# Variants of a minibinder against L-rhamnose mutarotase

A lone phenylalanine stands beside a run of loop glutamates on bacterial L-rhamnose mutarotase. This loop and a neighbouring helical stretch of charged and nonpolar residues form the site considered here for a 66-residue minibinder. Nothing was measured: all structures and outcomes come from computational prediction.

Target sequence: MRIINLLLILSLFVMSCNKDKNVINKEWHKDVKRVGMVVKVKPEVIDEYKKLHADGNAGVRDLLEKYNMRNFSIYLVQLADSNWYEFAYYEYWGDNLEENMKKLAEEPRNIEWLSKCDPMQEGIFEEQEGWYHMDKIYFNY

Starting binder sequence: MESDEEREKRERLEESAERLRGRMAPVAPFIEALIAAGGDNQALLERFIEVYGWLRERLIKVLAEL

Structure prediction before any mutation:
Amino acid sequence: MRIINLLLILSLFVMSCNKDKNVINKEWHKDVKRVGMVVKVKPEVIDEYKKLHADGNAGVRDLLEKYNMRNFSIYLVQLADSNWYEFAYYEYWGDNLEENMKKLAEEPRNIEWLSKCDPMQEGIFEEQEGWYHMDKIYFNY
Amino acid sequence: MESDEEREKRERLEESAERLRGRMAPVAPFIEALIAAGGDNQALLERFIEVYGWLRERLIKVLAEL
């Protein structure tokens, strides 16, 4: 085997390693599940609800990250009907969605967190329990 | 024949029941584990018993509408 061939192989290996890292990062982001949801928040608890989700309260942010949820954001608005609507967006990165969501649901700290939030919330339809999952109709990648 | 409105209501109720069952599924085993562990877990135990009861009450209501 000639020395030139060995150096070319080593150069391609280094380039491939860097490209594989970058490709892995891009493929991970490309396989992102994106979720939009909406729920109402009871008007009498709006201030308490905001305090629970303030940046100074850690809540379960570590658990959400542990189970591959990313960019979880919530937005609150009072609409013309006087109801307070909370819109949420989050991403799930990678594989094993069903397994990781099951593990998250089994975390005692997450169960306790939801026990605080659930009574503060109402479905947007009278017969709806919990978050309503909205159709994703647009994402500018 | 079931109207579109009736079908959508039934589907929301079915989804709600499934969600409530999923929320309840891990709570009972955790309560049992707290009881078995013993010790000074009274506040935590009372909290999770209340969580289970709230979820169960909601599930019963949803099932009654089906």

Each round mutates the best design so far, initially the starting binder, which cannot be placed reliably on the target.

## Round 1

According to the prediction, arginine 19 to lysine with phenylalanine 48 to tyrosine makes the binder about as good at holding the target as before. These conservative mutations, in the first and second helix respectively, leave its placement uncertain and are not kept.

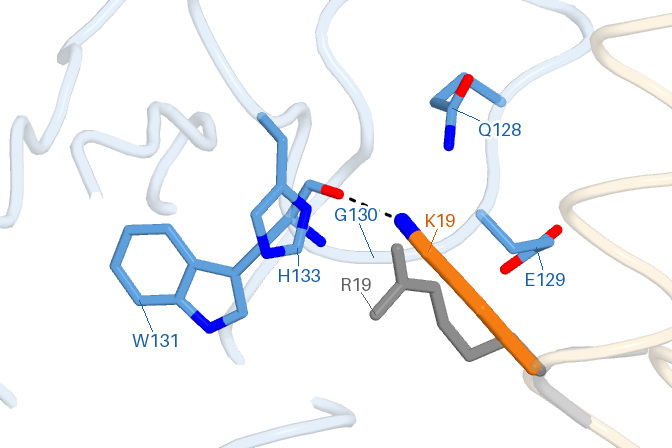
Arginine 19 to lysine near target Glu129 and Trp131, with the old side chain gray, the new one orange and target residues blue. In every panel, a dashed line is a polar contact in that particular model; a bond that most other predictions lack is treated as absent in the text.

## Round 2

Computed against the best design so far, arginine 19 to lysine alone is negative for binding. Tyr48 may therefore have offset a penalty in round 1, but there are no dependable contacts to explain how.

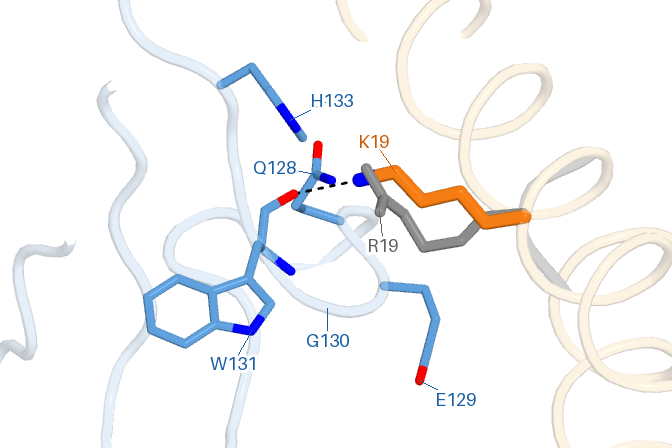
Arginine 19 to lysine, with target Glu129, Gly130 and Trp131.

## Round 3

What leucine 13 to phenylalanine and leucine 20 to asparagine produce is weaker predicted binding. The first helix gains an aromatic ring and a polar amide, but without a reliable pose the cause is unclear. The starting binder stays.

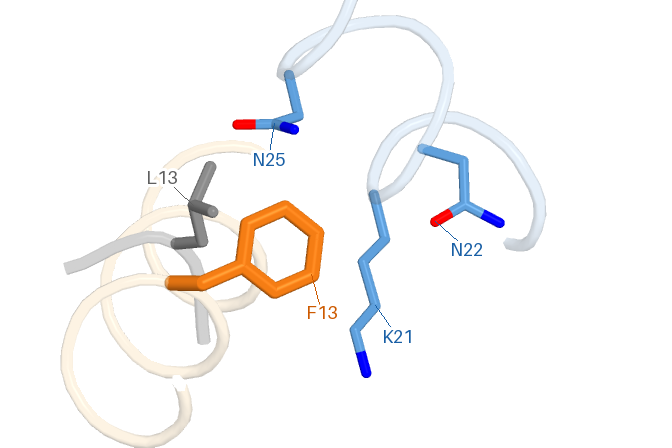
Leucine 13 to phenylalanine near target Lys21, Asn22 and Asn25, with the old binder laid onto the new pose.

## Round 4

Valine 27 to threonine with glutamate 65 to arginine yields a binder predicted to grip the target more firmly. A defined pose now emerges. Binder Thr27, in the first helix, only grazes target Ile111. Binder Arg65, at the end of the second, rests against target Glu126, forming a salt bridge and a hydrogen bond to its backbone.

Exchanging a negative charge for a positive one plausibly suits this acidic loop, although neither mutation is tested alone. Both are carried forward.

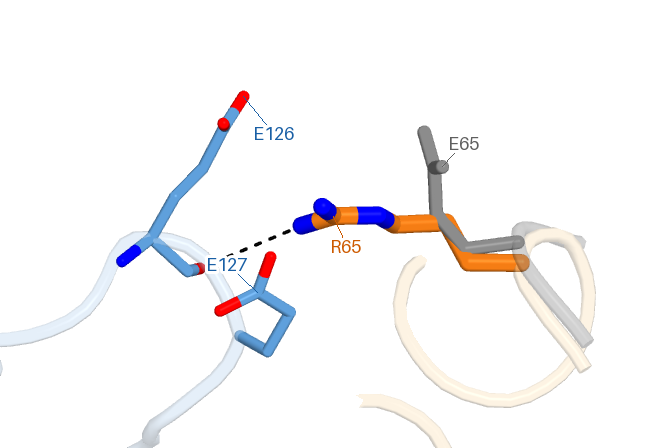
Glutamate 65 to arginine, with target Glu126 and Glu127.

## Round 5

Once phenylalanine 48 is changed to asparagine, the binder is expected to grip about as tightly as the best design so far. The ring lay against target Ile111 and Glu112, whereas the smaller amide just brushes Ile111 and Ser115. Among other shifts, binder Phe30 and Leu44 take up contacts with target Ile111 and Glu112, which may compensate. The mutation is not kept.

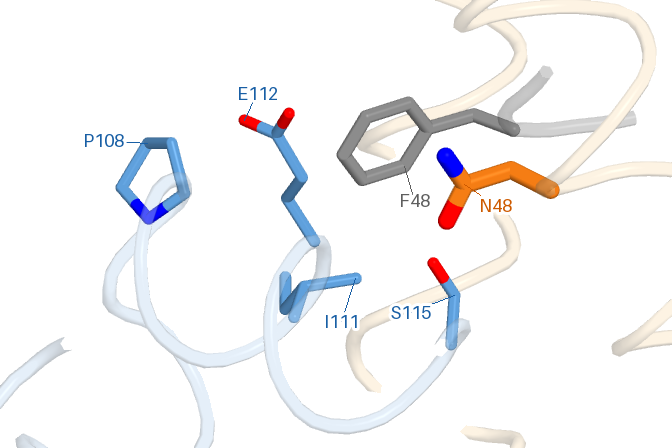
Phenylalanine 48 to asparagine, with target Ile111, Glu112 and Ser115.

## Round 6

Should the binder carry serine 16 to arginine and valine 51 to methionine, its predicted affinity falls steeply. Binder Ser16 hydrogen-bonded to the backbone of target Glu127 and Glu129, and Val51 touched target Ser115; the variant has no dependable pose. Arginine may be too bulky to sit so close to the loop, though methionine could share the blame. Both are discarded.

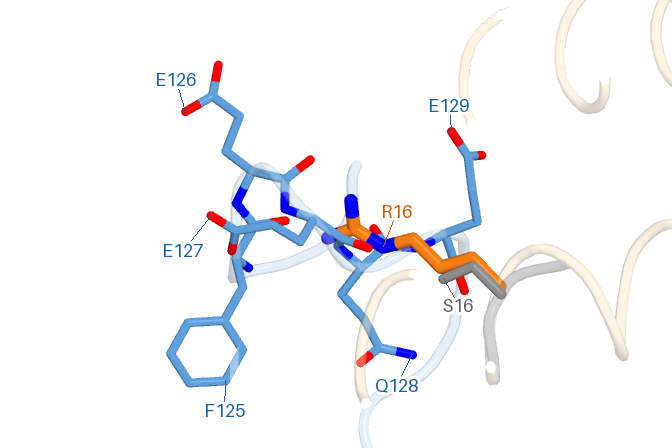
Serine 16 to arginine beside target Phe125 through Glu129, with the variant laid onto the earlier pose.

## Round 7

According to the prediction, arginine 12 to valine makes the binder far worse at holding the target. From the first helix, Arg12 lay against target Phe125 and formed a salt bridge with Glu127. Valine has neither the reach nor the charge for this, which probably explains why the placement becomes uncertain. Arginine stays.

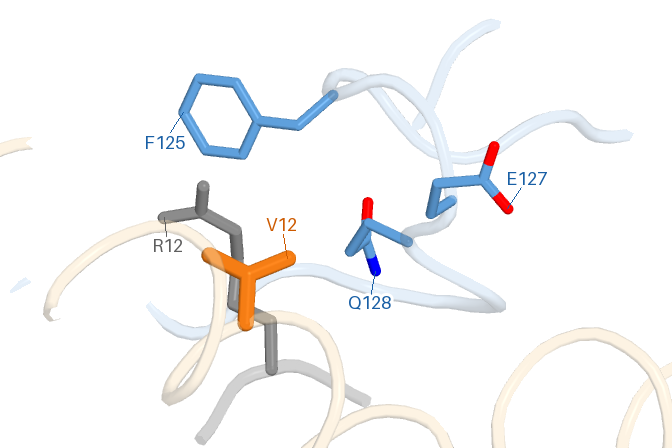
Arginine 12 to valine, with target Phe125, Glu127 and Gln128.

## Round 8

Computed against the best design so far, valine 51 to tyrosine is strongly positive for binding. Valine reached only target Ser115, while tyrosine spans Leu114, Ser115 and Asp118 and hydrogen-bonds to the last. Binder Thr27 and Phe30 also settle against target Ile111, and binder Arg19 against target Gly130.

The ring appears to cover helical surface beyond valine's reach while offering its hydroxyl to an acidic partner. The mutation is carried forward.

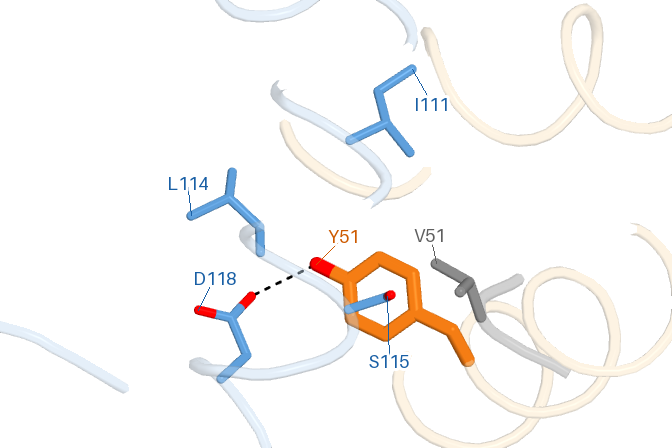
Valine 51 to tyrosine, with target Leu114, Ser115 and Asp118.

## Round 9

What leucine 20 to tyrosine and arginine 58 to glutamine produce is much weaker modelled binding. Binder Tyr20 touches target Glu129 as leucine did, but Gln58, in the second helix, loses arginine's salt bridge to that residue and finds no lasting partner. Binder Leu44, Phe48 and Tyr51 also lose some packing. The missing charge is a likely contributor, though it is not isolated, and the pair is dropped.

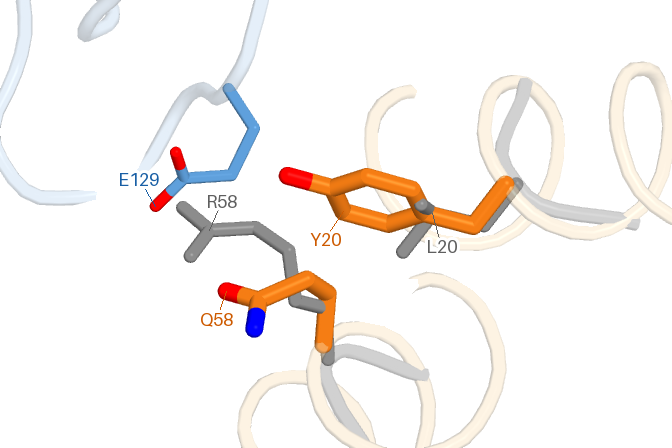
Leucine 20 to tyrosine and arginine 58 to glutamine around target Glu129, with the old binder laid onto the new pose.

## Round 10

Arginine 19 to leucine with phenylalanine 30 to alanine yields a binder predicted to grip far more firmly. Position 19 trades a salt bridge with target Asp118 and contact with Gly130 for packing against Glu129. Binder Ala30 merely skims target Ile111, where the ring covered Pro108 and Ile111. Binder Arg47 now meets target Ser115 and Lys116, and binder Phe48 exchanges target Ser115 for Pro108.

Smaller side chains may let the second helix seat better, but the contacts do not clearly explain so large a gain. Both mutations are carried forward.

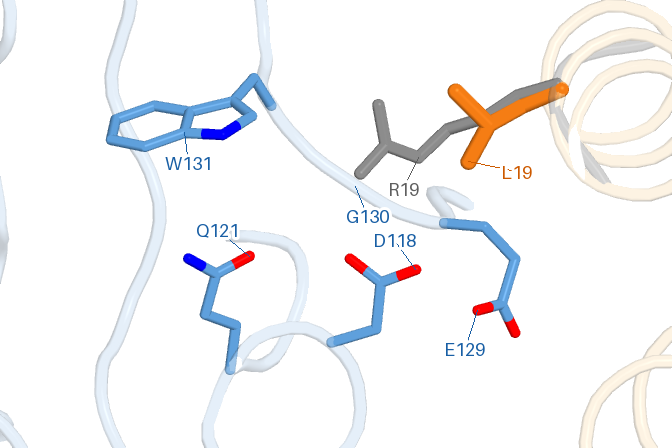
Arginine 19 to leucine, with target Asp118, Glu129 and Gly130.

## Round 11

Once arginine 47 is changed to tryptophan, the binder is expected to grip more loosely. Tryptophan adds a hydrogen bond to target Ser115 but gives up arginine's contact with Lys116, and binder Phe48 leaves target Pro108. The rigid ring may fit this polar patch less well than flexible arginine, which stays.

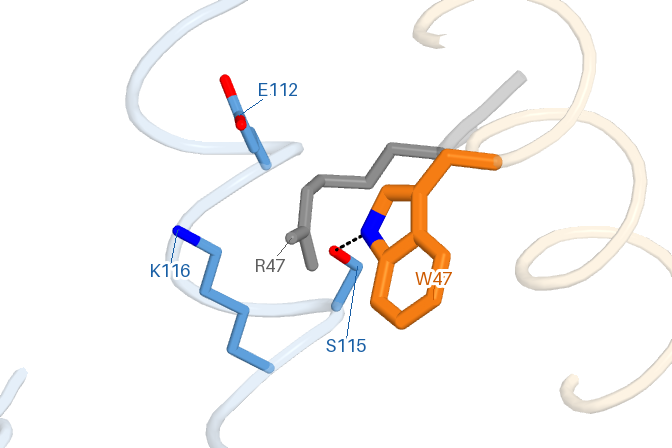
Arginine 47 to tryptophan, with target Glu112, Ser115 and Lys116.

## Round 12

Should the binder carry leucine 20 to histidine and tyrosine 51 to asparagine, its computed affinity drops sharply. Binder His20 adds a hydrogen bond to target Glu129, but binder Arg58 no longer packs there. Asn51 retains only target Ser115, losing Ile111, Leu114 and the hydrogen bond to Asp118. This fits the value of tyrosine in round 8, though histidine may also cost something. Neither is kept.

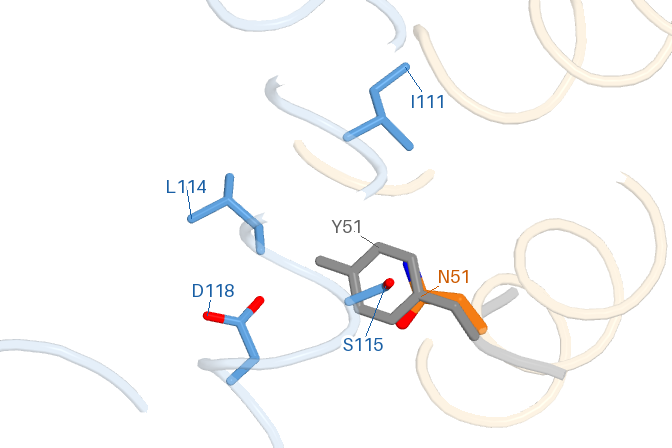
Tyrosine 51 to asparagine, with target Ile111, Leu114, Ser115 and Asp118.

## Round 13

According to the prediction, leucine 20 to lysine with phenylalanine 48 to arginine makes the binder much worse at holding the target. Leucine touched target Glu129, and phenylalanine covered Pro108, Ile111 and Glu112; the variant cannot be placed reliably and is dropped. Nearby glutamates apparently do not ensure that positive charges can replace nonpolar packing.

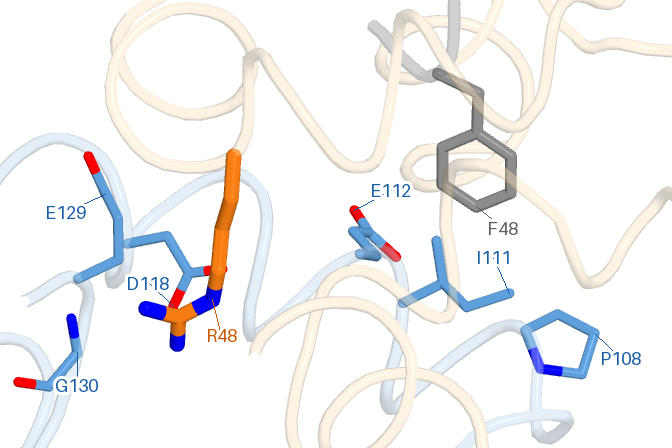
Phenylalanine 48 to arginine near target Pro108, Ile111 and Glu112, with the variant laid onto the earlier pose.

## Round 14

Computed against the best design so far, glutamate 18 to alanine with leucine 19 to phenylalanine is essentially flat for binding. Position 18 has no persistent target contact in either form. Phe19 keeps leucine's contact with target Glu129 and adds Gly130, without evident benefit. The pair is not adopted.

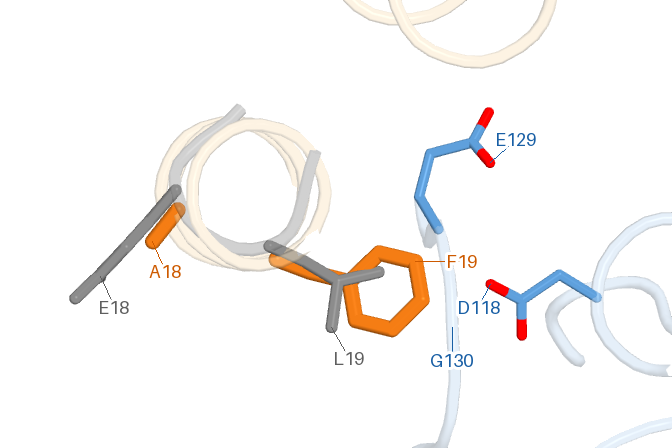
Leucine 19 to phenylalanine and glutamate 18 to alanine, with target Asp118, Glu129 and Gly130.

## Round 15

What lysine 9 to histidine produces is nearly unaltered predicted binding. Both side chains lie against target Glu127 from early in the first helix, suggesting that a full positive charge is unnecessary here. Lysine stays.

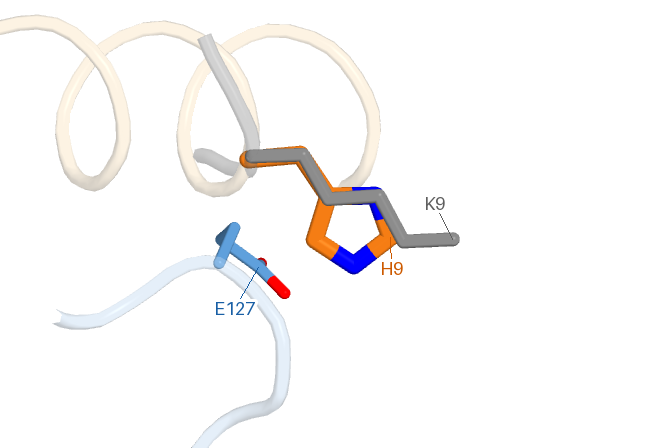
Lysine 9 to histidine, with target Glu127.

## Round 16

Arginine 58 to glutamate yields a binder modelled to grip far less firmly. The salt bridge to target Glu129 disappears and the pose shifts, leaving Glu58 in faint contact with target Trp28. Binder Leu19 and Phe48 lose target Glu129 and Pro108, respectively. Repulsion from the acidic loop is a likely cause, and arginine stays.

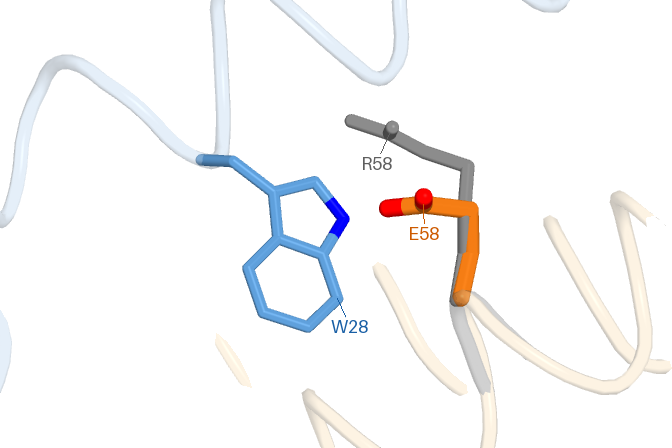
Arginine 58 to glutamate near target Trp28, with the old binder laid onto the new pose.

## Round 17

Once lysine 9 is changed to asparagine and tryptophan 54 to lysine, the binder is expected to grip more loosely. Asn9 still touches target Glu127, but Lys54 loses the ring's packing against target Asp118 and Pro119. Binder Arg58 gains a salt bridge to Asp118, while binder Tyr51 loses its hydrogen bond, Arg12 its salt bridge and Arg23 its contact with target Leu114.

Since position 9 tolerated histidine, losing tryptophan seems the likelier cause. Neither mutation is kept.

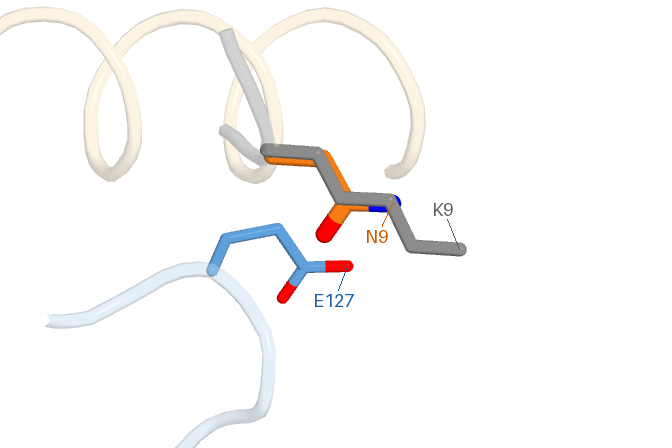
Lysine 9 to asparagine, with target Glu127.

## The resulting design and the target's preferences

The best design overall comes from round 10 and differs from the start by Leu19, Thr27, Ala30, Tyr51 and Arg65. It has a confidently modelled interface and is predicted to bind far better than the starting binder.

Final binder sequence: MESDEEREKRERLEESAELLRGRMAPTAPAIEALIAAGGDNQALLERFIEYYGWLRERLIKVLARL

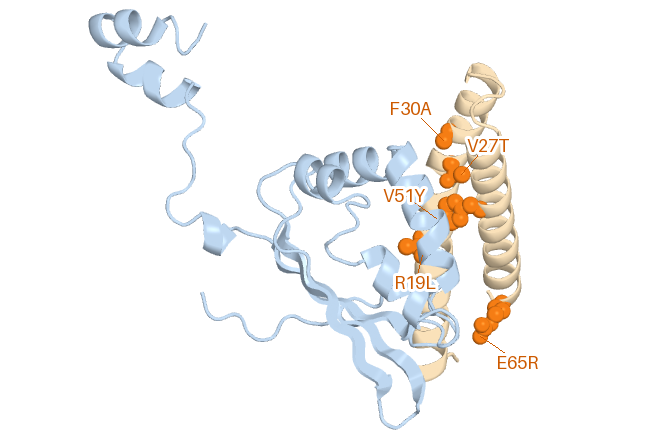
The final complex, with the target pale blue, the binder pale orange and side chains that differ from the start as orange spheres.

At the target's acidic loop, the predictions favor arginines at binder positions 12 and 58, paired with target Glu127 and Glu129. Paired mutations also suggest keeping a small hydrogen-bonding serine at 16 and leucine at 20. Binder Arg65 arrives with a gain but has no steady contact in the final interface.

Along the target's helical stretch, they favor tyrosine at binder position 51, covering nonpolar surface and bonding to target Asp118, with flexible arginine at 47 and probably tryptophan at 54. Binder Leu19 and Ala30 are favored as a pair, while positions 9, 18, 19 and 48 tolerate some substitutions.

The changes to avoid, on these predictions, are an acidic residue at binder position 58, a short nonpolar one at 12, tryptophan at 47, a small side chain at 51, and positive charges at 20 and 48 together.